# Antibody substitutions at the SPT4 interface

The target is transcription elongation factor SPT4 from Kluyveromyces lactis: MSTDRACMLCGLVQSTAEFNRNGCPNCQSIFEEAGVSAVECTSPSFEGLVGMCKPSRSWVARWMSIDSYIPGMYAVKIDGRLPIEVTELLPHYKPRDGSQVD

The starting antibody Fv, with heavy (HC) and light (LC) chains each numbered sequentially: VH: EVQLVQSGAEVKKPGSSVKVSCKASGGNFRREAFSWVRQAPGQGLEWMGGIRPIYGTGNYAQKFQGRVTITADESTSTAYMELSSLRSEDTAVYYCARVDGITLEIDSWGQGTLVTVSS VL: NFMLTQPHSVSESPGKTVTISCTRSSGSIEDDNVYWYQQRPGSAPTTVIYRDDERPSGVPDRFSGSIDSSSNSASLTISGLKTEDEADYYCQSFDYDLDVRVFGGGTKLTVL

Structure prediction before any mutation:
């Protein structure tokens, strides 16, 4: 019965309940450093699901240097913007909302 | 520990405006979230709106959209709530409340400000 | 927007257990965290449960929270009732996309 959301930082798709209970398995340390809840960093509006069996590398994961992404379903396009508290910690962040070119 | 100190009680006439202040201390004001919640005599809690000072603009419950303005001044660590076009049913205690950024609970409440609207 | 509906009042004897319900009118109760606040007369509210079932430091473990997705409701359960538990109790939840908070109507707990 729970709806699905995509993490606006890494793209992982989980139920809203999962984000509320356990946060984002890929990004939670950043969200905690920024002082924001994980669900505020997610969007119910996303497209283009890709299954990943191997750890993927996003520009965020390279910036963090130590975390591997978990296997799962990932969204290609996610509508919405991360809270400023998070983006201030991420100088190379680019939105996943399709607004970026190249 | 965050402490929230609100401005004093006010008596207002219908049609006027009131602006209640809420000075925060003991936290990181810019990165925190603040809500305004009112309680009419003998009634329950009603969320009016909130602000994250880092964003600079407030968000509001639909019922109050157009009558309420919530702002924050980082230099004084003070949040403000202004309610316009006051009516007698706006008589209430107005609370400011600090919202924990991670748990989203309201973890600190101001002492409340009684606003009485009477002719 | 959704509404949260609570019983207007509940009562129970010291030492017994009471459950206060909080029913969500639309959307899934599972999707948004539920918080419970206690308010004694003349005081600002305080948190007794956050994120459905977690207790802040200093809140006794006789306070517990739960979610029932089949009835689309949350519950606050207070066991081993004490006279000091007599207060008004409010549930609260969110719509995270609209950044809106919704309070239940409140429940007056009387300990007889």
């Amino acid at each position: 019965m729970s709806t699905d959301r995509a993490c606006m930082l890494c793209g992982l798709v989980q139920s809203t309940a999962e984000f509320n209970r356990n946060g984002c398995p890929n990004c939670q340390s950043i969200f905690e450093e920024a002082g924001v809840s994980a669900v505020e960093c997610t969007s119910p509006s996303f497209e283009g699901l890709v299954g990943m069996c191997k750890p993927s590398r996003s520009w965020v994961a390279r910036w963090m240097s130590i975390d591997s992404y978990i296997p799962g379903m990932y969204a290609v396009k996610i509508d919405g913007r991360l809270p400023i508290e998070v983006t201030e910690l991420l100088p190379h962040y680019k939105p996943r909302d399709g607004s970026q070119v190249d | 520990e965050v402490q929230l100190v609100q401005s004093g009680a006010e008596v207002k006439k219908p049609g006027s405006s009131v602006k209640v202040s809420c000075k925060a201390s003991g936290g990181n004001f810019r990165r925190e979230a603040f809500s305004w919640v009112r309680q009419a005599p003998g009634q329950g809690l009603e969320w009016m709106g909130g602000i994250r000072p880092i964003y600079g603009t407030g968000n509001y419950a639909q019922k109050f959209q157009g009558r309420v303005t919530i702002t924050a001044d980082e230099s004084t660590s003070t949040a403000y709530m202004e309610l316009s076009s006051l009516r007698s049913e706006d008589t209430a205690v107005y609370y400011c409340a600090r919202v924990d950024g991670i748990t989203l609970e309201i973890d600190s409440w101001g002492q409340g400000t009684l606003v009485t609207v009477s002719s | 927007n959704f509404m949260l509906t609570q019983p207007h009042s509940v009562s129970e004897s010291p030492g017994k257990t009471v459950t206060i319900s909080c029913t969500r009118s639309s959307g899934s109760i599972e999707d948004d965290n539920v918080y419970w606040y206690q308010q004694r007369p003349g005081s600002a509210p305080t948190t007794v449960i956050y994120r459905d079932d977690e207790r802040p430091s200093g809140v006794p473990d006789r306070f517990s929270g739960s979610i029932d997705s089949s009835s689309n409701s949350a519950s606050l359960t207070i066991s081993g009732l004490k006279t000091e538990d007599e207060a008004d109790y409010y549930c609260q939840s969110f719509d995270y996309d609209l950044d809106v908070r919704v309070f239940g109507g409140g429940t007056k707990l009387t300990v007889l």

All structures and binding effects here are predicted by computation, not measured.

## CDR-H2, CDR-H3 and the light-chain loops

Trial 1 combines HC I54→Y with LC D52→E and ranks worse than the starting design. HC I54 rests against target I84 and E85, while LC D52 only grazes target R21. Tyrosine may be too bulky here, but the variant cannot be placed reliably, so its contacts are unknown.

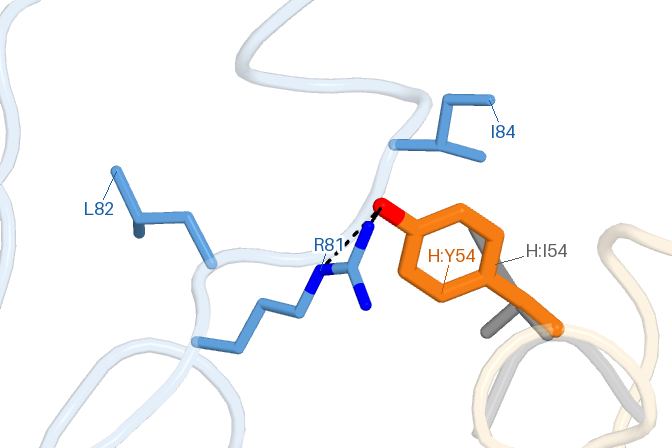
HC I54→Y near target R81, L82 and I84, with the old binder overlaid on the new pose (old side chain gray, new orange, target blue). Only one of the repeated predictions is pictured each time, with dashes for its possible hydrogen bonds; the text follows the consensus of the predictions, so the two can differ.

Trial 2, HC L104→Y with LC N33→L, also ranks worse. Originally, HC L104 lies against target S37 and LC N33 against target N20. The new complex is too uncertain to show whether the larger ring or the lost amide matters.

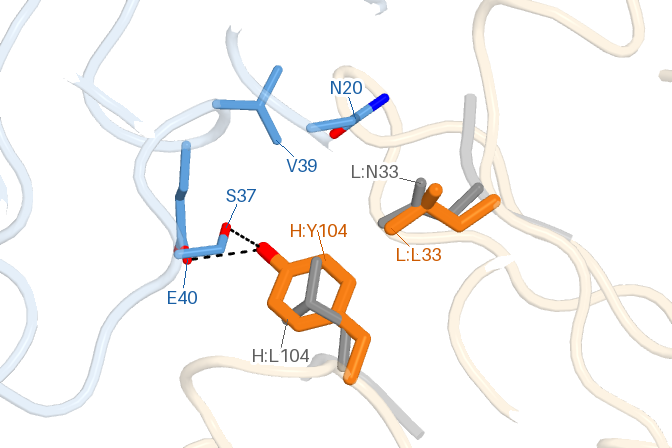
HC L104→Y and LC N33→L with target N20, S37, V39 and E40.

In trial 3, LC D32→F and LC D52→N rank far better, and this design becomes the current lead. LC position 32 only brushes target N20 before and after, and LC N52 has no lasting target contact, so direct contacts do not explain the gain. Both substitutions remove negative charge, which may suit a site rich in glutamates.

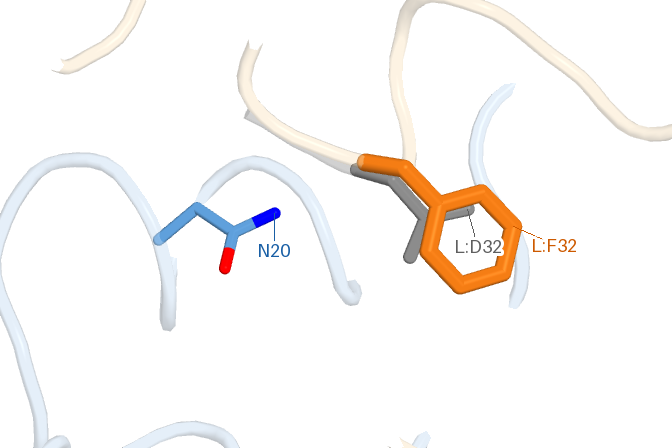
LC D32→F beside target N20.

## The target's N-terminus and acidic surface

Trial 4 introduces HC R30→N and LC D31→N, which are expected to hurt greatly. HC R30 loses its salt bridge to target E88, and nearby HC R31 and I54 let go of target E85. LC N31 keeps most of the aspartate's contacts but loses the hydrogen bond to the target T3 side chain. Either loss could account for the decline.

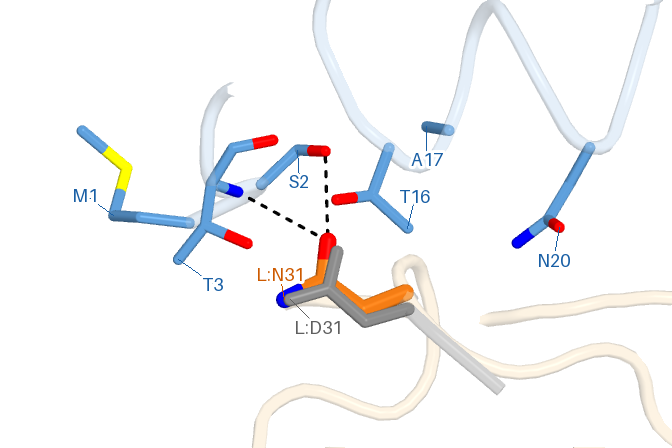
LC D31→N among target M1, S2, T3, T16, A17 and N20.

With HC G101→L and HC L104→R, trial 5 ranks far worse. HC position 101 keeps its backbone hydrogen bond to target S37, and HC R104 trades contact with S37 for a salt bridge to target E40. However, HC R30 separates from target E88, and HC R31 from target E85. A bulkier CDR-H3 may shift the binder at a cost that the new bridge cannot repay.

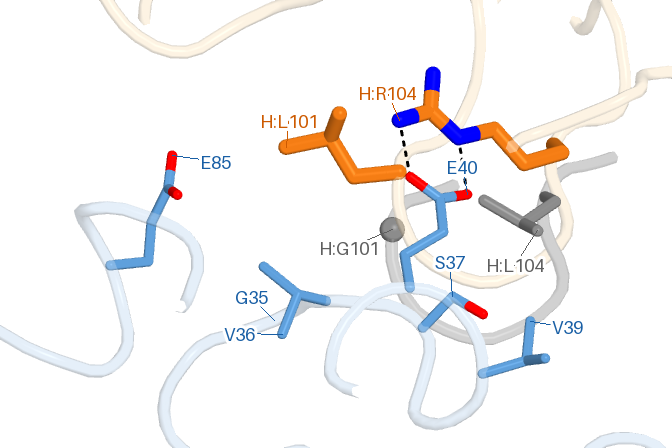
HC G101→L and HC L104→R with target G35, V36, S37, V39, E40 and E85.

Trial 6 pairs HC Y55→R with LC D99→N and ranks slightly better, so both are kept. HC Y55 lies against target I84 and hydrogen-bonds to its backbone, whereas arginine forms salt bridges with target E40 and E85. Positive charge between these carboxylates plausibly outweighs the lost contacts. LC position 99 has no stable contact in either form, though removing its charge may contribute.

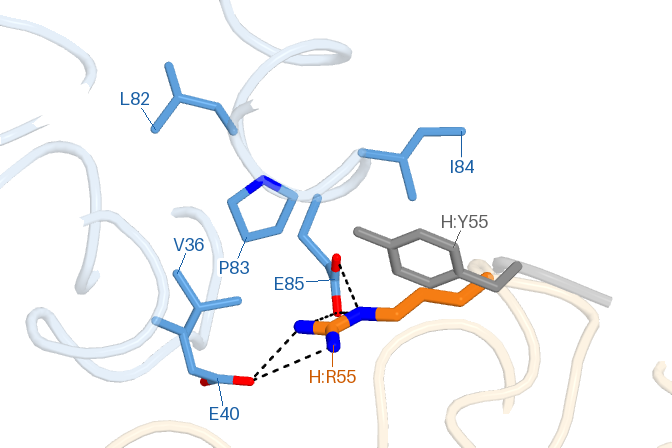
HC Y55→R with target V36, E40, L82, P83, I84 and E85.

## The CDR3 loops and CDR-H2

Trial 7 tests HC I102→H with LC D97→L, and the pair ranks worse than the current lead. HC I102 touches target E32 and G35; histidine also reaches F31 and hydrogen-bonds to Q28 and the V36 backbone. Leucine at LC 97, however, gives up the salt bridge to target R5 and the contact with P44, while LC E30 releases the target's N-terminus. These losses may exceed anything histidine adds.

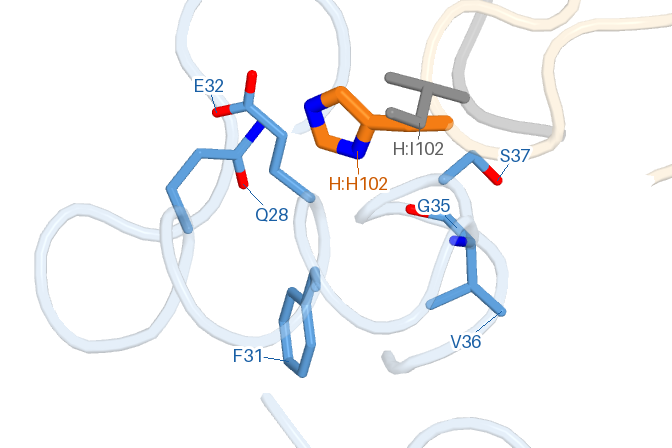
HC I102→H with target Q28, F31, E32, G35, V36 and S37.

HC P53→V and HC E105→V, in trial 8, are expected to help slightly and join the current lead. Neither position engages the target consistently before or after, and HC R31 loses contact with target E85, so the contacts leave the gain unexplained. Altered loop flexibility or the removal of another negative charge may be responsible.

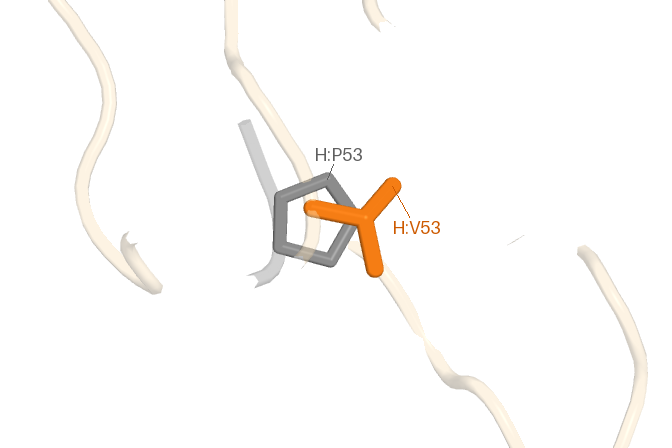
HC P53→V, with no target residue near enough to be drawn.

Trial 9 makes the reversions HC V53→P and HC R55→Y and ranks far worse. HC position 53 still has no steady partner. Tyrosine sits against target I84 and E85 but cannot replace the salt bridges to E40 and E85. This supports arginine at HC 55, although the paired reversion does not isolate its effect.

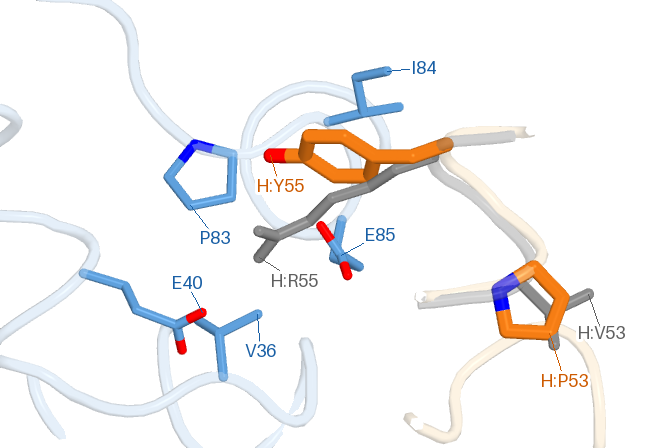
HC R55→Y and HC V53→P with target V36, E40, P83, I84 and E85.

## HC G101 and the light-chain contacts around target N20

In trial 10, HC G101→E with LC D31→S ranks far worse. HC E101 retains the backbone bond to target S37 but brings a negative charge close to target E85, where repulsion is likely. The shorter serine loses the hydrogen bonds that LC D31 makes with target S2, T3 and N20. Both changes are plausible liabilities.

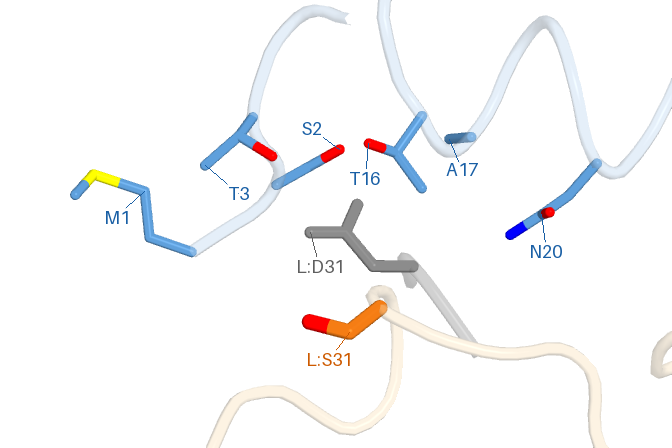
LC D31→S among target M1, S2, T3, T16, A17 and N20.

Trial 11, combining HC G101→H and LC N33→L, is expected to hurt substantially. Histidine preserves the bond to target S37 and adds one to the target G35 backbone, while LC L33 still meets target N20. Yet HC I102 loses target E32 and HC L104 loses target S37, suggesting that CDR-H3 rearranges around the new side chain. Leucine may also be a poorer neighbor for polar N20.

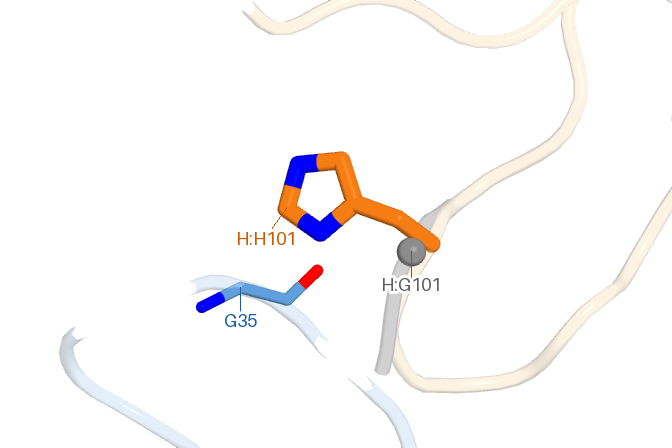
HC G101→H beside target G35.

Trial 12 carries HC G101→L and LC N33→H and likewise ranks far worse. The original residues contact target S37 and N20, respectively, but the variant yields no dependable binding arrangement. Crowding by the larger side chains is therefore only a conjecture.

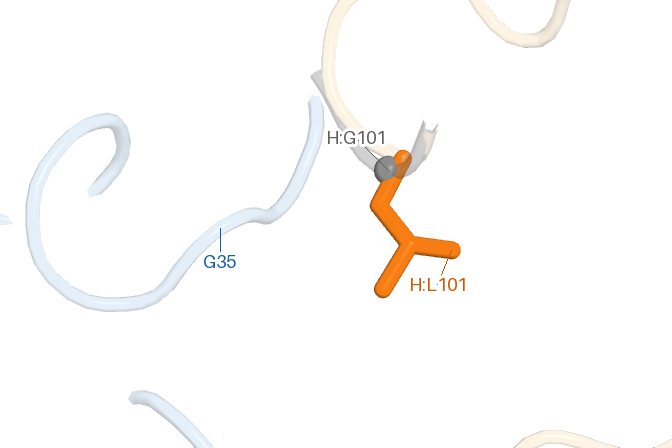
HC G101→L beside target G35.

With LC S28→D and LC F32→D, trial 13 ranks worse. LC S28 only skims target M1, whereas aspartate hydrogen-bonds to the backbone of target M1 and S2. LC position 32 remains at the fringe of target N20. The added bonds do not explain a decline, but together with trial 3 the result suggests a cost from extra negative charge, the loss of phenylalanine, or both.

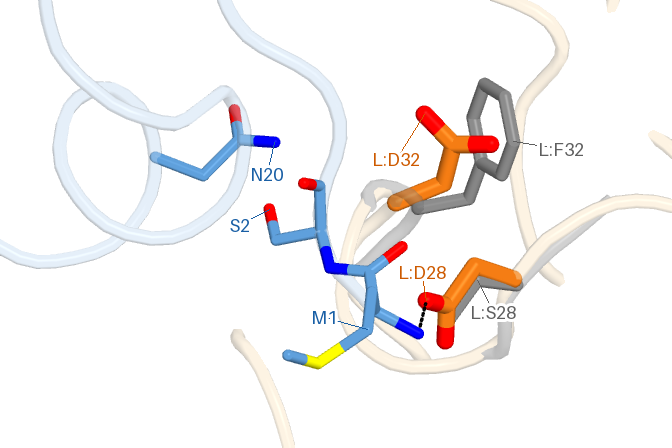
LC S28→D and LC F32→D with target M1, S2 and N20.

Trial 14 joins HC G101→N to LC Y96→L and ranks far worse than the current lead. The backbone bond from HC 101 to target S37 persists, and LC L96 keeps the tyrosine's contact with target V39 but no longer reaches N20. Farther away, HC R30, R52 and I54 lose contacts with target E88, G35 and I84, respectively, which may again reflect a shifted binder.

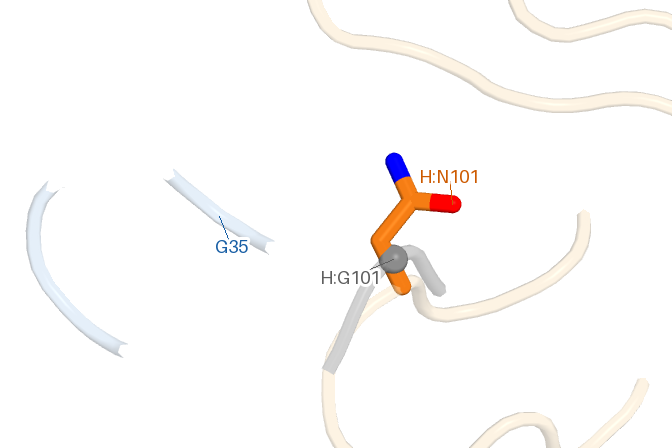
HC G101→N beside target G35.

## The whole interface

The best design is that of trial 8, which ranks far better than the start. It carries HC P53→V, Y55→R and E105→V, with LC D32→F, D52→N and D99→N.

Its sequence: VH: EVQLVQSGAEVKKPGSSVKVSCKASGGNFRREAFSWVRQAPGQGLEWMGGIRVIRGTGNYAQKFQGRVTITADESTSTAYMELSSLRSEDTAVYYCARVDGITLVIDSWGQGTLVTVSS VL: NFMLTQPHSVSESPGKTVTISCTRSSGSIEDFNVYWYQQRPGSAPTTVIYRNDERPSGVPDRFSGSIDSSSNSASLTISGLKTEDEADYYCQSFDYDLNVRVFGGGTKLTVL

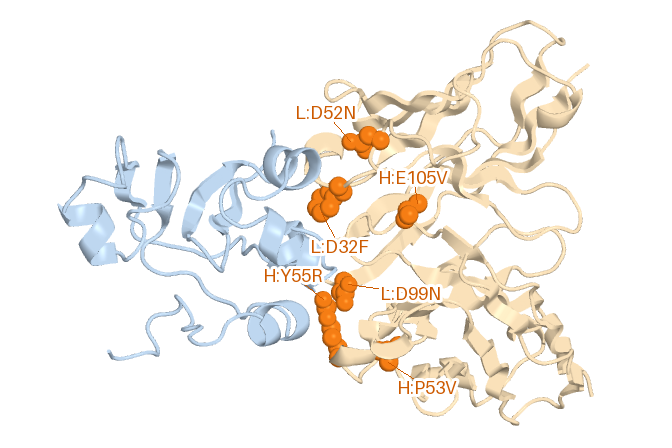
The final complex, with the target pale blue, the binder pale orange and side chains that differ from the start as orange spheres.

The predictions favor arginines facing the target's acidic surface: HC R30 and R31 at E88, and HC R52 and R55 at E40 and E85. Nonpolar or aromatic side chains supply the packing, with HC I54 at target I84, HC I102 at E32 and G35, HC L104 at S37, and LC Y96 at N20 and V39. Acidic residues are retained where they have specific partners: LC E30 and D31 at the target's N-terminus, and LC D97 at target R5. At the margins, the favored designs have uncharged residues, including LC F32 and N52.

The predictions also favor keeping glycine at HC 101, against the target S37 backbone, and the small polar LC N33 beside target N20. Every design that replaces HC G101 ranks far worse, although substitutions always come in pairs, so individual preferences remain inferences. The changes to avoid are added bulk in CDR-H3, extra negative charge, and new local contacts that come at the expense of existing salt bridges.